Antibody variants against a Buchnera aphidicola Mur ligase domain

The target was a Mur ligase domain-containing protein from Buchnera aphidicola, possibly a single domain of it, with the sequence: MNTINIKTHNFFKKKSFNNIHFIGIGGSGMNGIALILLQLGYKISGSDILKTEITKKLIKLGAIVYFNHSKKNIKNIDLIVISSSISLNNEEIIEGKKKKFLYY

The site comprised helical residues (His9, Lys13, Ile36, Leu38 to Leu40, Ile59, Leu61), strand residues (Lys43, Ile44, Ile64) and loop residues (Met1, Ser16 to Asn18, Gly41, Tyr42, Gly62, Ala63). The binder was an antibody Fv that began as: VH: QVQLQQSGPRLVRPSQTLSLTCAISGDSDTSISKSWSWIRQSPSRGLEWLGRTLLVDGWVNDYAVSVKSRITVNPDTSRNQFTLQLNSVTPEDTALYYCARAGRLTRGGPFTIFYWGQGTLVTVSS VL: QSALTQPASVSGSPGQSITISCTGTSSNIGGGGDVSWYQQHPDKAPKVLLYENSKRPSGVSSRFSGSKSGNTASLTISGLQAEDQADYHCSSQTAPGIYVFGGGTKLTVL

Predicted complex (target, then binder):
């Protein structure tokens, strides 16, 4: 495991973050850490518009992946992780802010 | 059937290193994620989780804050074993030590400790 | 001081139902950490009774049931039997595979 993934795991342990939602989960910057956290036992969910082999792999490993961006996707989430390519007008970002979810 | 067999000394002097070994047999199921843990039990503190190791993209170790500066858990896949090393012990480390195997029955689910070793009572005294 | 609070002892008569509580914080049970329950007879290693709050492994009697609400989990033993006399431990996770335990509850069957 590289240093960034180890630092992320240690940070999540310290904060007791167990349920992590990724907006843009299939993106190149997101899918690697999502896969590692899923294998470590975190409860992972995410959203993406595109169905890819990466999102199929995430689902097979136990992630919940939504192929839309909807405020209904944000439920019982400790932390939302956002890809830099995701618009700030995204319904999931707006809903996360309303419910005071933590961002990473 | 999964079995965990523990070995190691039962008496350790203060300031020395406590070392225990857990040998694993009958664990042929590769379809689930597994982690290997050490847990101890004393009358004053009850059950206390100490640490774990598991293989993801490499070996990942997680340790309880109370022992983090003194503990190492090492896998030995060539011998189907994993070890506990606890440095600089004091009489407060006297306890019944268990190794344990935790697993997830569904991917993405929580780890649960399904298998426990027989326990090794370790006394720390001079 | 245990991270999870259990009563030190409970008692019941054969045939009765009893409940053992396990209270944590937002860092474990209240933060979505799943609860497991273990039964431990004298001089034996713990044995899992319940995992994921309420699920029973194969071979565990349906007399054992569990629930969780807020920061508190409960183990209920119905139809109490003499062999149920044991110590009972709860556990939760502050992160995946990072466990905390309750102080344990001694159940006496009168």
């Amino acid at each position: 495991m590289n240093t960034i993934n180890i630092k992320t795991h240690n940070f999540f342990k310290k904060k007791s973050f167990n349920n992590i939602h990724f907006i843009g989960i299939g993106g190149s910057g997101m899918n690697g850490i999502a896969l590692i956290l899923l294998q470590l036992g975190y409860k992972i969910s995410g959203s993406d518009i595109l169905k890819t082999e990466i999102t199929k792999k995430l689902i097979k490993l136990g992630a919940i992946v939504y192929f839309n961006h909807s405020k209904k996707n944000i439920k019982n989430i400790d932390l939302i992780v956002i890809s830099s390519s995701i618009s700030l007008n995204n319904e999931e970002i707006i809903e996360g802010k309303k419910k005071k979810f933590l961002y990473y | 059937q999964v079995q965990l067999q523990q070995s190691g000394p039962r008496l350790v002097r203060p300031s020395q290193t406590l070392s225990l070994t857990c040998a694993i047999s009958g664990d042929s199921d590769t379809s689930i994620s597994k982690s290997w843990s050490w847990i101890r039990q004393s009358p004053s503190r009850g059950l206390e989780w100490l640490g774990r190791t598991l293989l993801v993209d490499g070996w990942v170790n997680d340790y309880a804050v109370s022992v983090k500066s003194r503990i190492t858990v090492n896998p030995d896949t060539s011998r189907n074993q994993f070890t506990l090393q606890l440095n600089s012990v004091t009489p407060e480390d006297t306890a019944l030590y268990y190794c344990a195997r935790a697993g997830r029955l569904t991917r993405g689910g929580p780890f649960t400790i399904f298998y426990w070793g027989q326990g090794t009572l370790v006394t720390v005294s001079s | 001081q245990s991270a999870l609070t259990q009563p030190a002892s409970v008692s019941g008569s054969p045939g009765q139902s009893i409940t053992i509580s396990c209270t944590g914080t937002s860092s474990n049970i209240g933060g979505g950490g799943d609860v497991s329950w273990y039964q431990q007879h004298p001089d034996k290693a713990p044995k899992v009774l319940l995992y994921e709050n309420s699920k029973r492994p194969s071979g565990v009697s349906s007399r054992f049931s569990g629930s969780k609400s807020g920061n508190t989990a409960s183990l209920t033993i119905s139809g109490l039997q003499a062999e149920d006399q044991a110590d009972y431990h709860c556990s939760s996770q502050t992160a995946p595979g990072i466990y905390v335990f309750g102080g344990g509850t001694k159940l006496t069957v009168l």

All structures and changes in binding described here were computed predictions, not experimental observations. Each variant was built on and compared with the incumbent, the best design up to that point. Numbering is sequential along each chain, and residues not assigned to the heavy or light chain belong to the target.

Variant 1 changed light-chain glycine 97 to asparagine, at a CDR-L3 position with no stable target contact. Predicted binding was essentially unchanged, and the starting design remained the incumbent. The asparagine lay against Lys13, but the pose shifted and heavy-chain Arg104 lost its hydrogen bond to the Leu38 backbone, among other exchanges. Gains and losses probably cancelled.

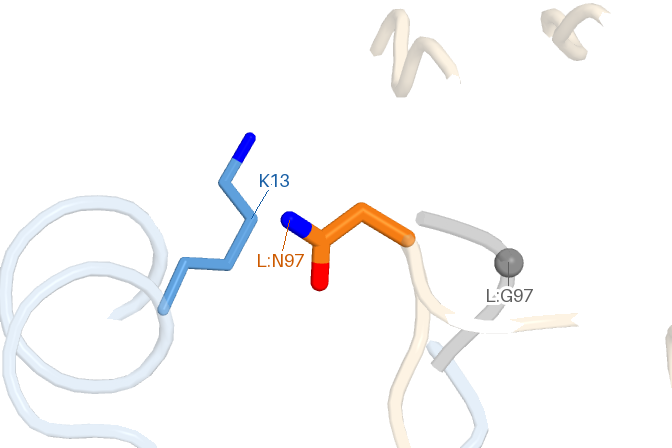
Light-chain glycine 97 to asparagine beside Lys13, with the old side chain gray, the new one orange and target residues blue. The close-ups each come from a single predicted structure, whose polar contacts are dashed; a bond that most other predictions lack is treated as absent in the text.

Variant 2 combined heavy-chain aspartate 57 to leucine in CDR-H2 with light-chain alanine 95 to glycine in CDR-L3. The aspartate had grazed Met1 and Ile36, and the alanine had rested on Lys13. The pair was expected to make little difference and was not kept. In a shifted pose, the leucine packed against Ile4, Asn5, Ile6 and Ile36, while the glycine left Lys13 and heavy-chain Val56 left Ile36. The new hydrophobic packing may merely have replaced the old.

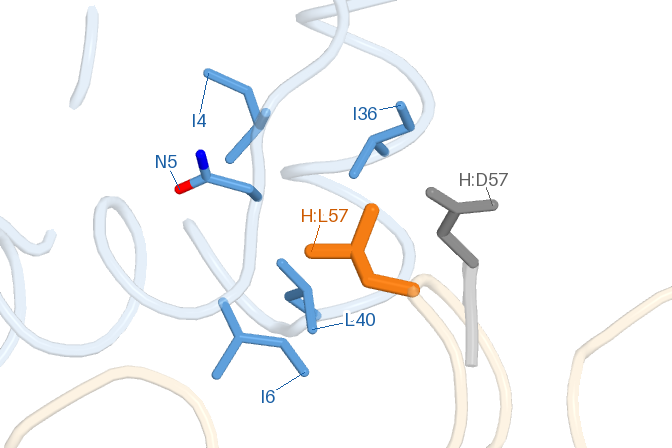
Heavy-chain aspartate 57 to leucine near Ile4, Asn5, Ile6 and Ile36, with the old binder laid onto the new pose.

Variant 3 changed heavy-chain valine 56 to isoleucine in CDR-H2 and heavy-chain phenylalanine 111 to methionine in CDR-H3. The valine had contacted Ile36, Gln39 and Leu40, and the phenylalanine had covered Gly41. Predicted binding was weaker. Both replacements kept those partners, but heavy-chain Arg104 lost its bond to the Leu38 backbone, suggesting that one or both altered shapes disturbed the nearby fit.

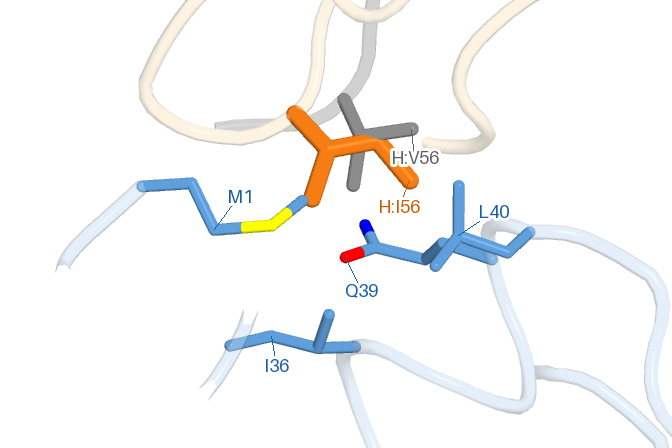
Heavy-chain valine 56 to isoleucine with Met1, Ile36, Gln39 and Leu40.

Variant 4 changed heavy-chain arginine 52 to tyrosine in CDR-H2, where the arginine had only brushed His9 and Leu40. Predicted binding was stronger, and this variant became the incumbent. The tyrosine hydrogen-bonded to His9, so the gain plausibly came from replacing a loosely engaged side chain with one making a defined polar contact.

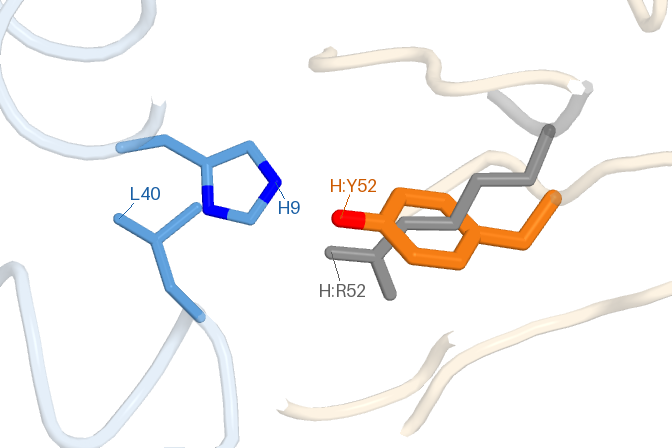
Heavy-chain arginine 52 to tyrosine beside His9 and Leu40.

Variant 5 carried heavy-chain serine 33 to alanine in CDR-H1, heavy-chain tyrosine 52 to arginine, and light-chain threonine 94 to arginine in CDR-L3. The serine had touched Gln39 and the tyrosine had bonded to His9, while the threonine had no regular partner. Together the mutations were expected to hurt. The Gln39 contact and His9 bond disappeared, and light-chain Arg94 only skimmed Asn18. These losses may explain the result, although no mutation could be singled out.

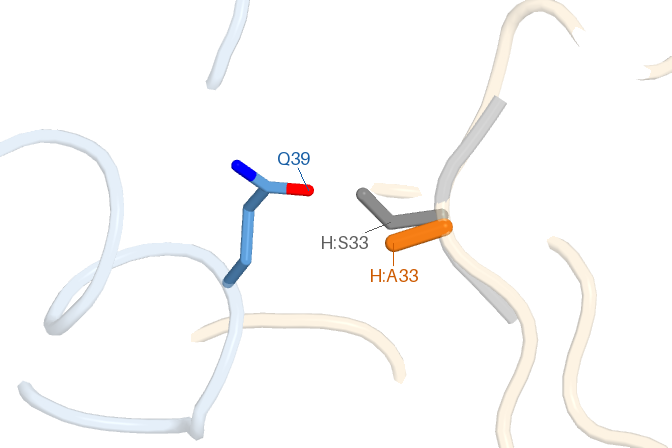
Heavy-chain serine 33 to alanine near Gln39, with the old binder laid onto the new pose.

Variant 6 changed light-chain proline 96 to asparagine. This CDR-L3 proline had sat against Asn18, Gly41 and Tyr42. Predicted binding was much weaker, and the antibody could not be placed reliably on the target. Proline both restrains the backbone and offers a compact nonpolar surface, and the flexible, polar asparagine probably supplied neither.

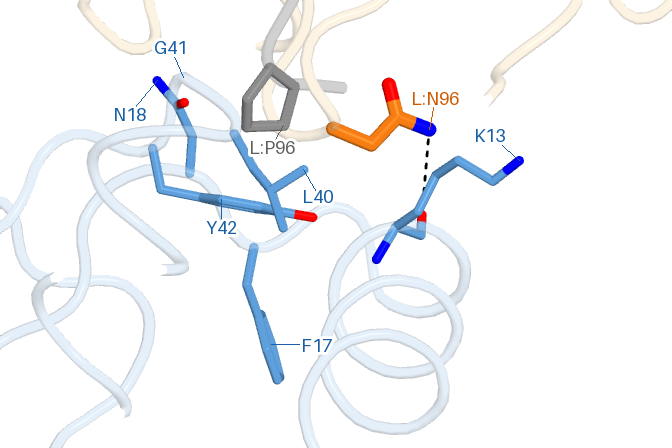
Light-chain proline 96 to asparagine with target residues including Asn18, Gly41 and Tyr42.

Variant 7 changed light-chain proline 96 to leucine, at the same contact with Asn18, Gly41 and Tyr42. The mutation was expected to hurt severely, and again no trustworthy pose emerged. Since leucine is also nonpolar, the position appeared to depend on proline's ring shape or rigidity more than on hydrophobicity alone.

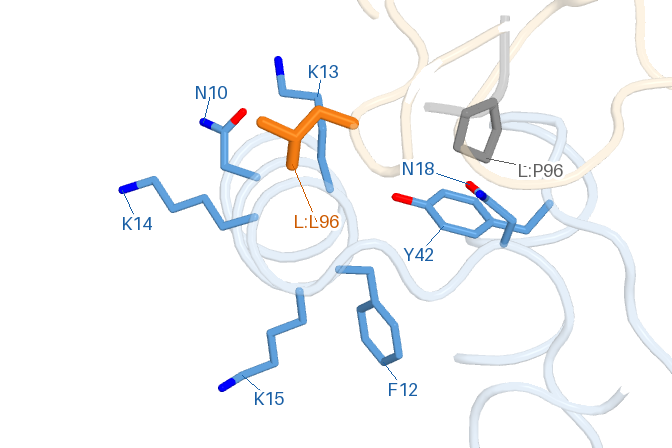
Light-chain proline 96 to leucine, laid onto the incumbent's pose, near residues including Lys13, Asn18 and Tyr42.

Variant 8 paired heavy-chain valine 56 to histidine with heavy-chain arginine 104 to valine in CDR-H3. The original valine had contacted Asn5, Gln39 and Leu40, and the arginine had hydrogen-bonded to the backbone of Leu38 and Tyr42. Predicted binding was far weaker, with no dependable pose. A valine side chain cannot make those bonds, and histidine is larger and more polar than the residue it replaced, so either could have been responsible.

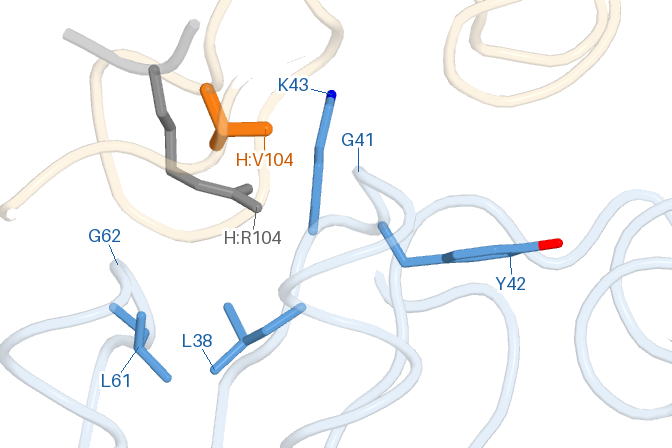
Heavy-chain arginine 104 to valine, laid onto the incumbent's pose, near residues including Leu38, Gly41 and Tyr42.

Variant 9 changed heavy-chain leucine 55 to glutamate in CDR-H2 and heavy-chain phenylalanine 114 to isoleucine in CDR-H3. Neither original residue had engaged the target consistently. The pair was expected to help, and both mutations entered the incumbent. The glutamate only grazed Gln39 and the isoleucine made no lasting contact, so direct contacts did not explain the gain.

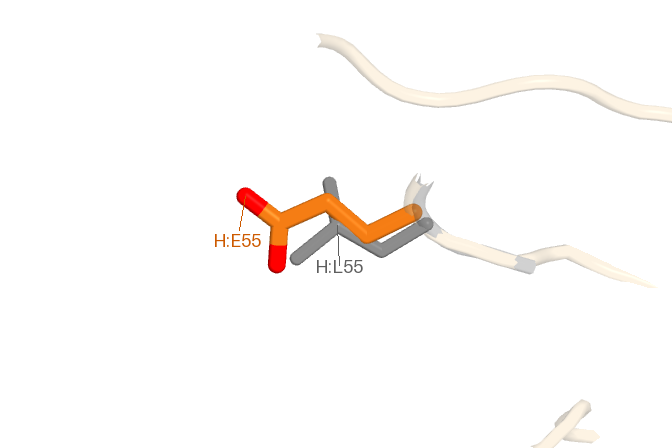
Heavy-chain leucine 55 to glutamate, with no target residue close enough to be drawn.

Variant 10 combined heavy-chain valine 56 to arginine with heavy-chain arginine 107 to methionine in CDR-H3. The valine had packed against Asn5, Ile36, Gln39 and Leu40, with its backbone bonded to Asn5. The original arginine had lain along Ile59, Gly62, Ala63 and Ile64. Binding was predicted to be weaker. The new arginine held no stable contact, although heavy-chain Trp59 took over part of its patch, and the methionine reached only Ile59 and Gly62. Poorer packing at either position was a likely cause.

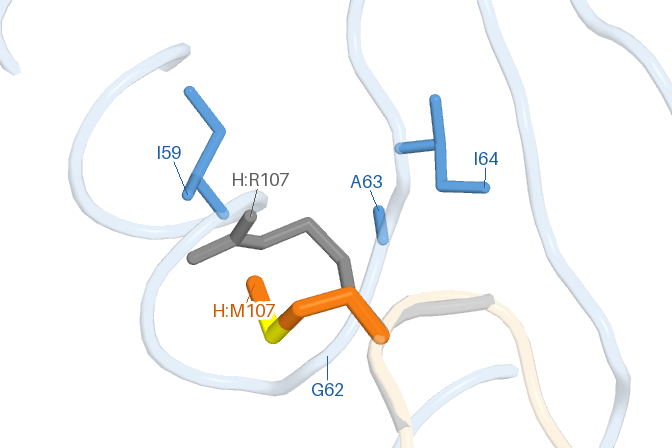
Heavy-chain arginine 107 to methionine with Ile59, Gly62, Ala63 and Ile64.

Variant 11 returned heavy-chain tyrosine 52 to arginine, replacing the side chain bonded to His9. Predicted binding stayed about level, and the incumbent kept its tyrosine. The arginine now hydrogen-bonded to the Leu40 backbone, which it had not done in the starting design. That bond may explain why tyrosine's earlier advantage did not hold in this background.

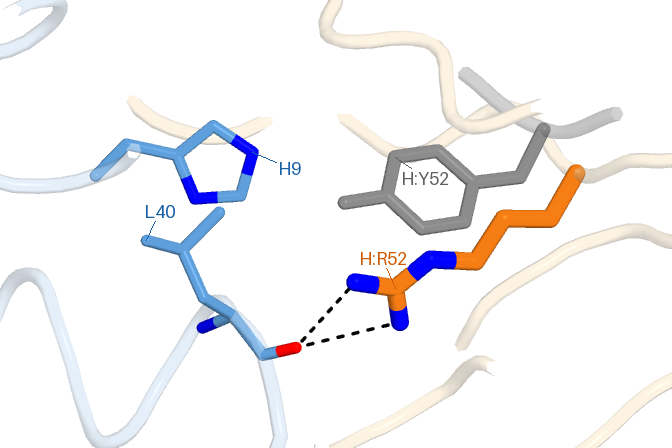
Heavy-chain tyrosine 52 to arginine beside His9 and Leu40.

Variant 12 changed heavy-chain valine 56 to glutamine and heavy-chain arginine 104 to glutamine. The valine had occupied the patch formed by Asn5, Ile36, Gln39 and Leu40, and the arginine had bonded to the backbone of Leu38, Tyr42 and Leu61. Predicted binding was much weaker, and the complex could not be modelled with confidence. Glutamine may have been too polar for the first position or too short for the second, but the effects were not separated.

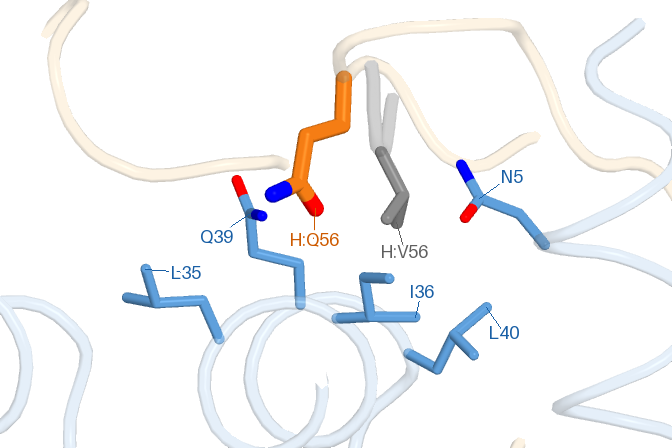
Heavy-chain valine 56 to glutamine, laid onto the incumbent's pose, near Asn5, Leu35, Ile36, Gln39 and Leu40.

Variant 13 carried heavy-chain leucine 54 to isoleucine and heavy-chain aspartate 57 to leucine, both in CDR-H2. The original leucine had rested on Leu40, and the aspartate had bonded through its backbone to Asn2. These mutations were expected to hurt. The isoleucine still met Leu40, but the Asn2 bond was gone and the new leucine only brushed Met1, Asn2, Asn5 and Ile36. Without the packing it had made in variant 2, this leucine apparently offered little compensation.

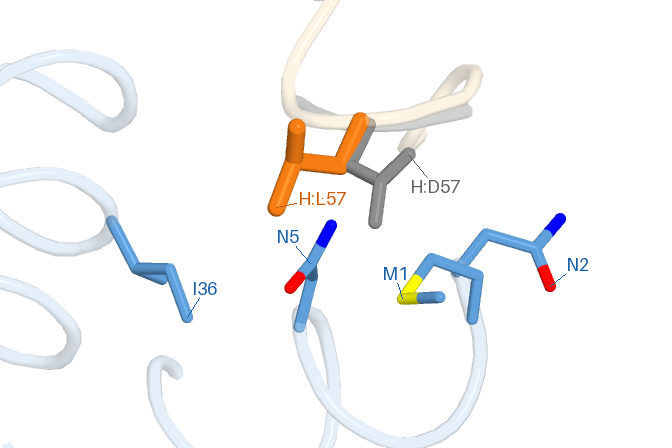
Heavy-chain aspartate 57 to leucine with Met1, Asn2, Asn5 and Ile36.

Variant 14 combined heavy-chain tyrosine 52 to arginine, heavy-chain glutamate 55 to leucine, and light-chain glutamine 93 to histidine in CDR-L3. The tyrosine had bonded to His9, the glutamate had grazed Gln39, and the glutamine had lacked a stable partner. Predicted binding was weaker. The arginine bonded to the Leu40 backbone and the histidine met Asn18, while heavy-chain Ser33 left Gln39. Because the arginine alone had been neutral, one or both of the other mutations probably contributed.

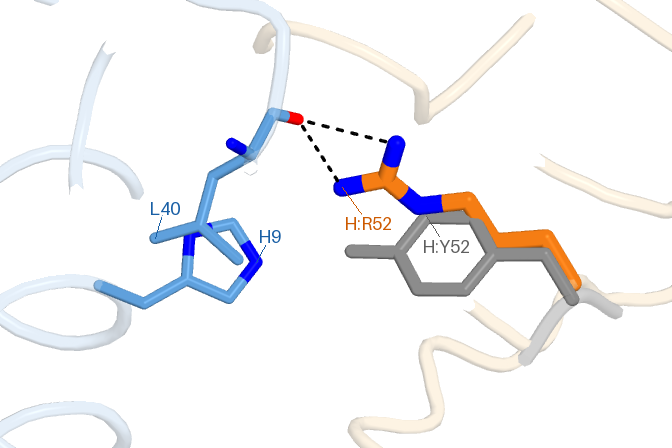
Heavy-chain tyrosine 52 to arginine with His9 and Leu40.

Variant 15 changed only light-chain alanine 95 to glycine, where the alanine had rested on Lys13. Predicted binding hardly moved, and the incumbent stood. The glycine made just a glancing contact with Asn18, suggesting that the alanine's methyl group contributed little.

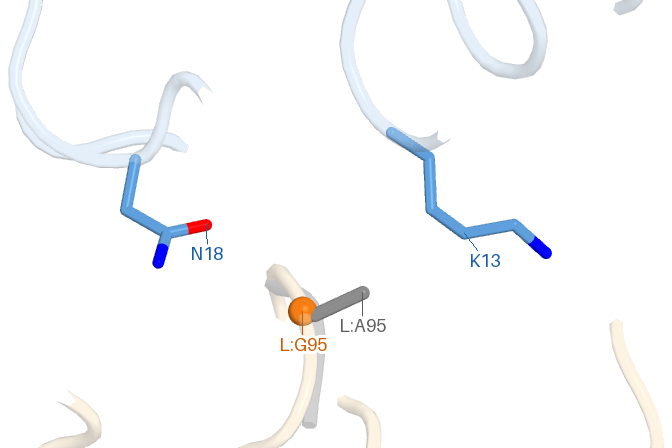
Light-chain alanine 95 to glycine near Lys13 and Asn18.

Variant 16 combined heavy-chain aspartate 29 to isoleucine in CDR-H1, heavy-chain tyrosine 52 to arginine, and light-chain glutamine 93 to histidine. Of the old residues, only the tyrosine had held a stable contact, its bond to His9. Predicted binding was stronger, and all three mutations passed into the incumbent. The arginine bonded to the Leu40 backbone, the histidine both packed against and hydrogen-bonded to Asn18, and the isoleucine had no regular partner. Elsewhere, heavy-chain Ile32 replaced heavy-chain Ser33 on Gln39, heavy-chain Asp57 engaged Met1, and bonds to Asn5 and Leu61 were lost.

This variant differed from variant 14 only in having heavy-chain Ile29 and heavy-chain Glu55. One or both therefore seemed to act indirectly, perhaps by shaping the heavy-chain loops.

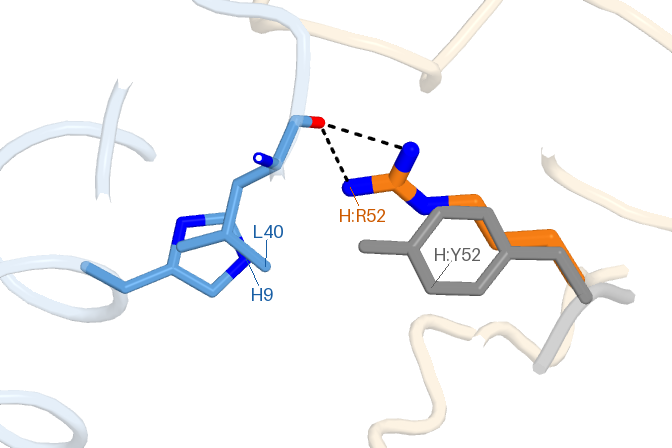
Heavy-chain tyrosine 52 to arginine next to His9 and Leu40.

Variant 17 changed light-chain isoleucine 98 to glycine in CDR-L3, where the isoleucine had packed against Lys13. The mutation was expected to hurt greatly. That contact vanished and the pose shifted, bringing new light-chain contacts with Asn18 and Asn19 but separating heavy-chain Arg52 and heavy-chain Leu54 from Leu40. The isoleucine's bulk probably helped set the orientation of the whole antibody.

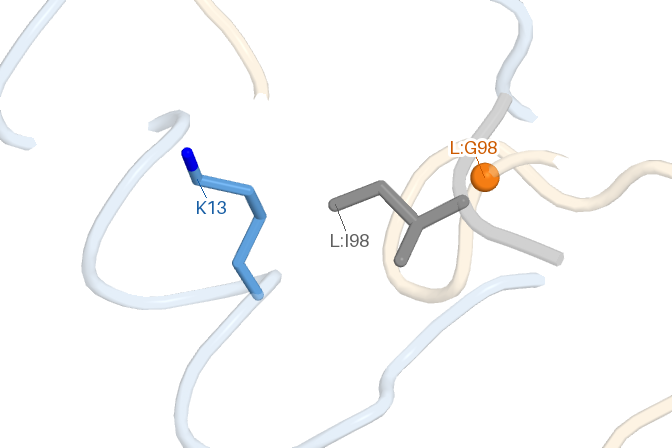
Light-chain isoleucine 98 to glycine beside Lys13.

Variant 18 changed heavy-chain serine 33 to valine, where the serine had lightly touched Leu38, Gln39 and Leu61. Predicted binding was about the same, and the mutation was not kept. The valine packed against Gln39, perhaps adding little because heavy-chain Ile32 already contacted that residue.

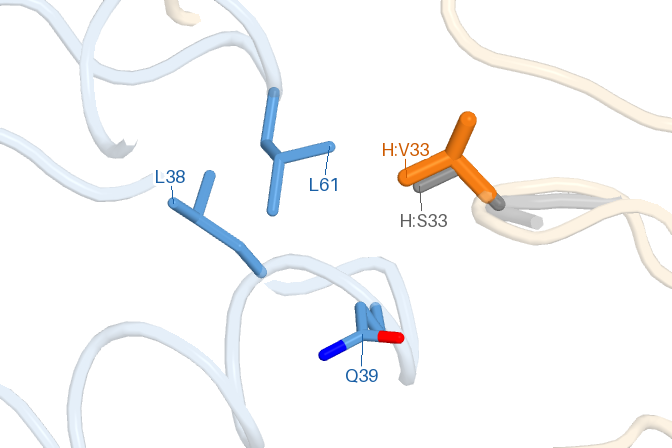
Heavy-chain serine 33 to valine with Leu38, Gln39 and Leu61.

Variant 16 was the best design overall, with a confidently modelled interface and much stronger predicted binding than the start. Its net mutations were aspartate 29 to isoleucine, leucine 55 to glutamate and phenylalanine 114 to isoleucine in the heavy chain, and glutamine 93 to histidine in the light chain. Its sequence was: VH: QVQLQQSGPRLVRPSQTLSLTCAISGDSITSISKSWSWIRQSPSRGLEWLGRTLEVDGWVNDYAVSVKSRITVNPDTSRNQFTLQLNSVTPEDTALYYCARAGRLTRGGPFTIIYWGQGTLVTVSS VL: QSALTQPASVSGSPGQSITISCTGTSSNIGGGGDVSWYQQHPDKAPKVLLYENSKRPSGVSSRFSGSKSGNTASLTISGLQAEDQADYHCSSHTAPGIYVFGGGTKLTVL

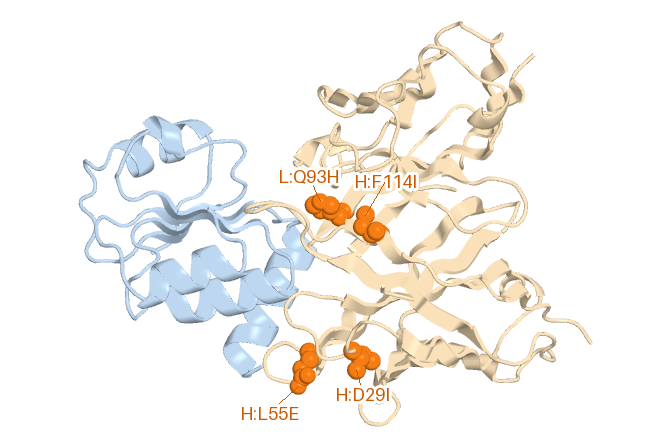
The whole final complex, with the target pale blue, the binder pale orange and side chains that differ from the start as orange spheres.

Taken together, the predictions favored a binder that covered Ile36, Leu40 and Gly41 with nonpolar side chains and hydrogen-bonded to the neighboring target backbone. On the heavy chain, Leu54, Val56, Val60 and Phe111 supplied the packing. Heavy-chain Arg104 provided a long hydrogen-bond donor for the Leu38 and Tyr42 backbone, and heavy-chain Arg107 stretched from Ile59 to Ile64. Heavy-chain position 52 accepted tyrosine or arginine when the side chain found a hydrogen-bond partner. Heavy-chain Asp62 and light-chain Asp34 formed salt bridges with Lys13 and Lys43, respectively, but were never varied.

The clearest predicted preferences lay in CDR-L3: a rigid proline at light-chain position 96 against Asn18, Gly41 and Tyr42, and a bulky nonpolar residue such as isoleucine at light-chain position 98 against Lys13. The predictions argued against replacing that proline or stripping that isoleucine. They also disfavored changing heavy-chain Val56 together with a CDR-H3 contact, above all heavy-chain Arg104. Light-chain His93 at Asn18 and the three retained heavy-chain mutations were favored only as parts of combinations, and added contacts brought no predicted gain when a shifted pose gave up existing ones.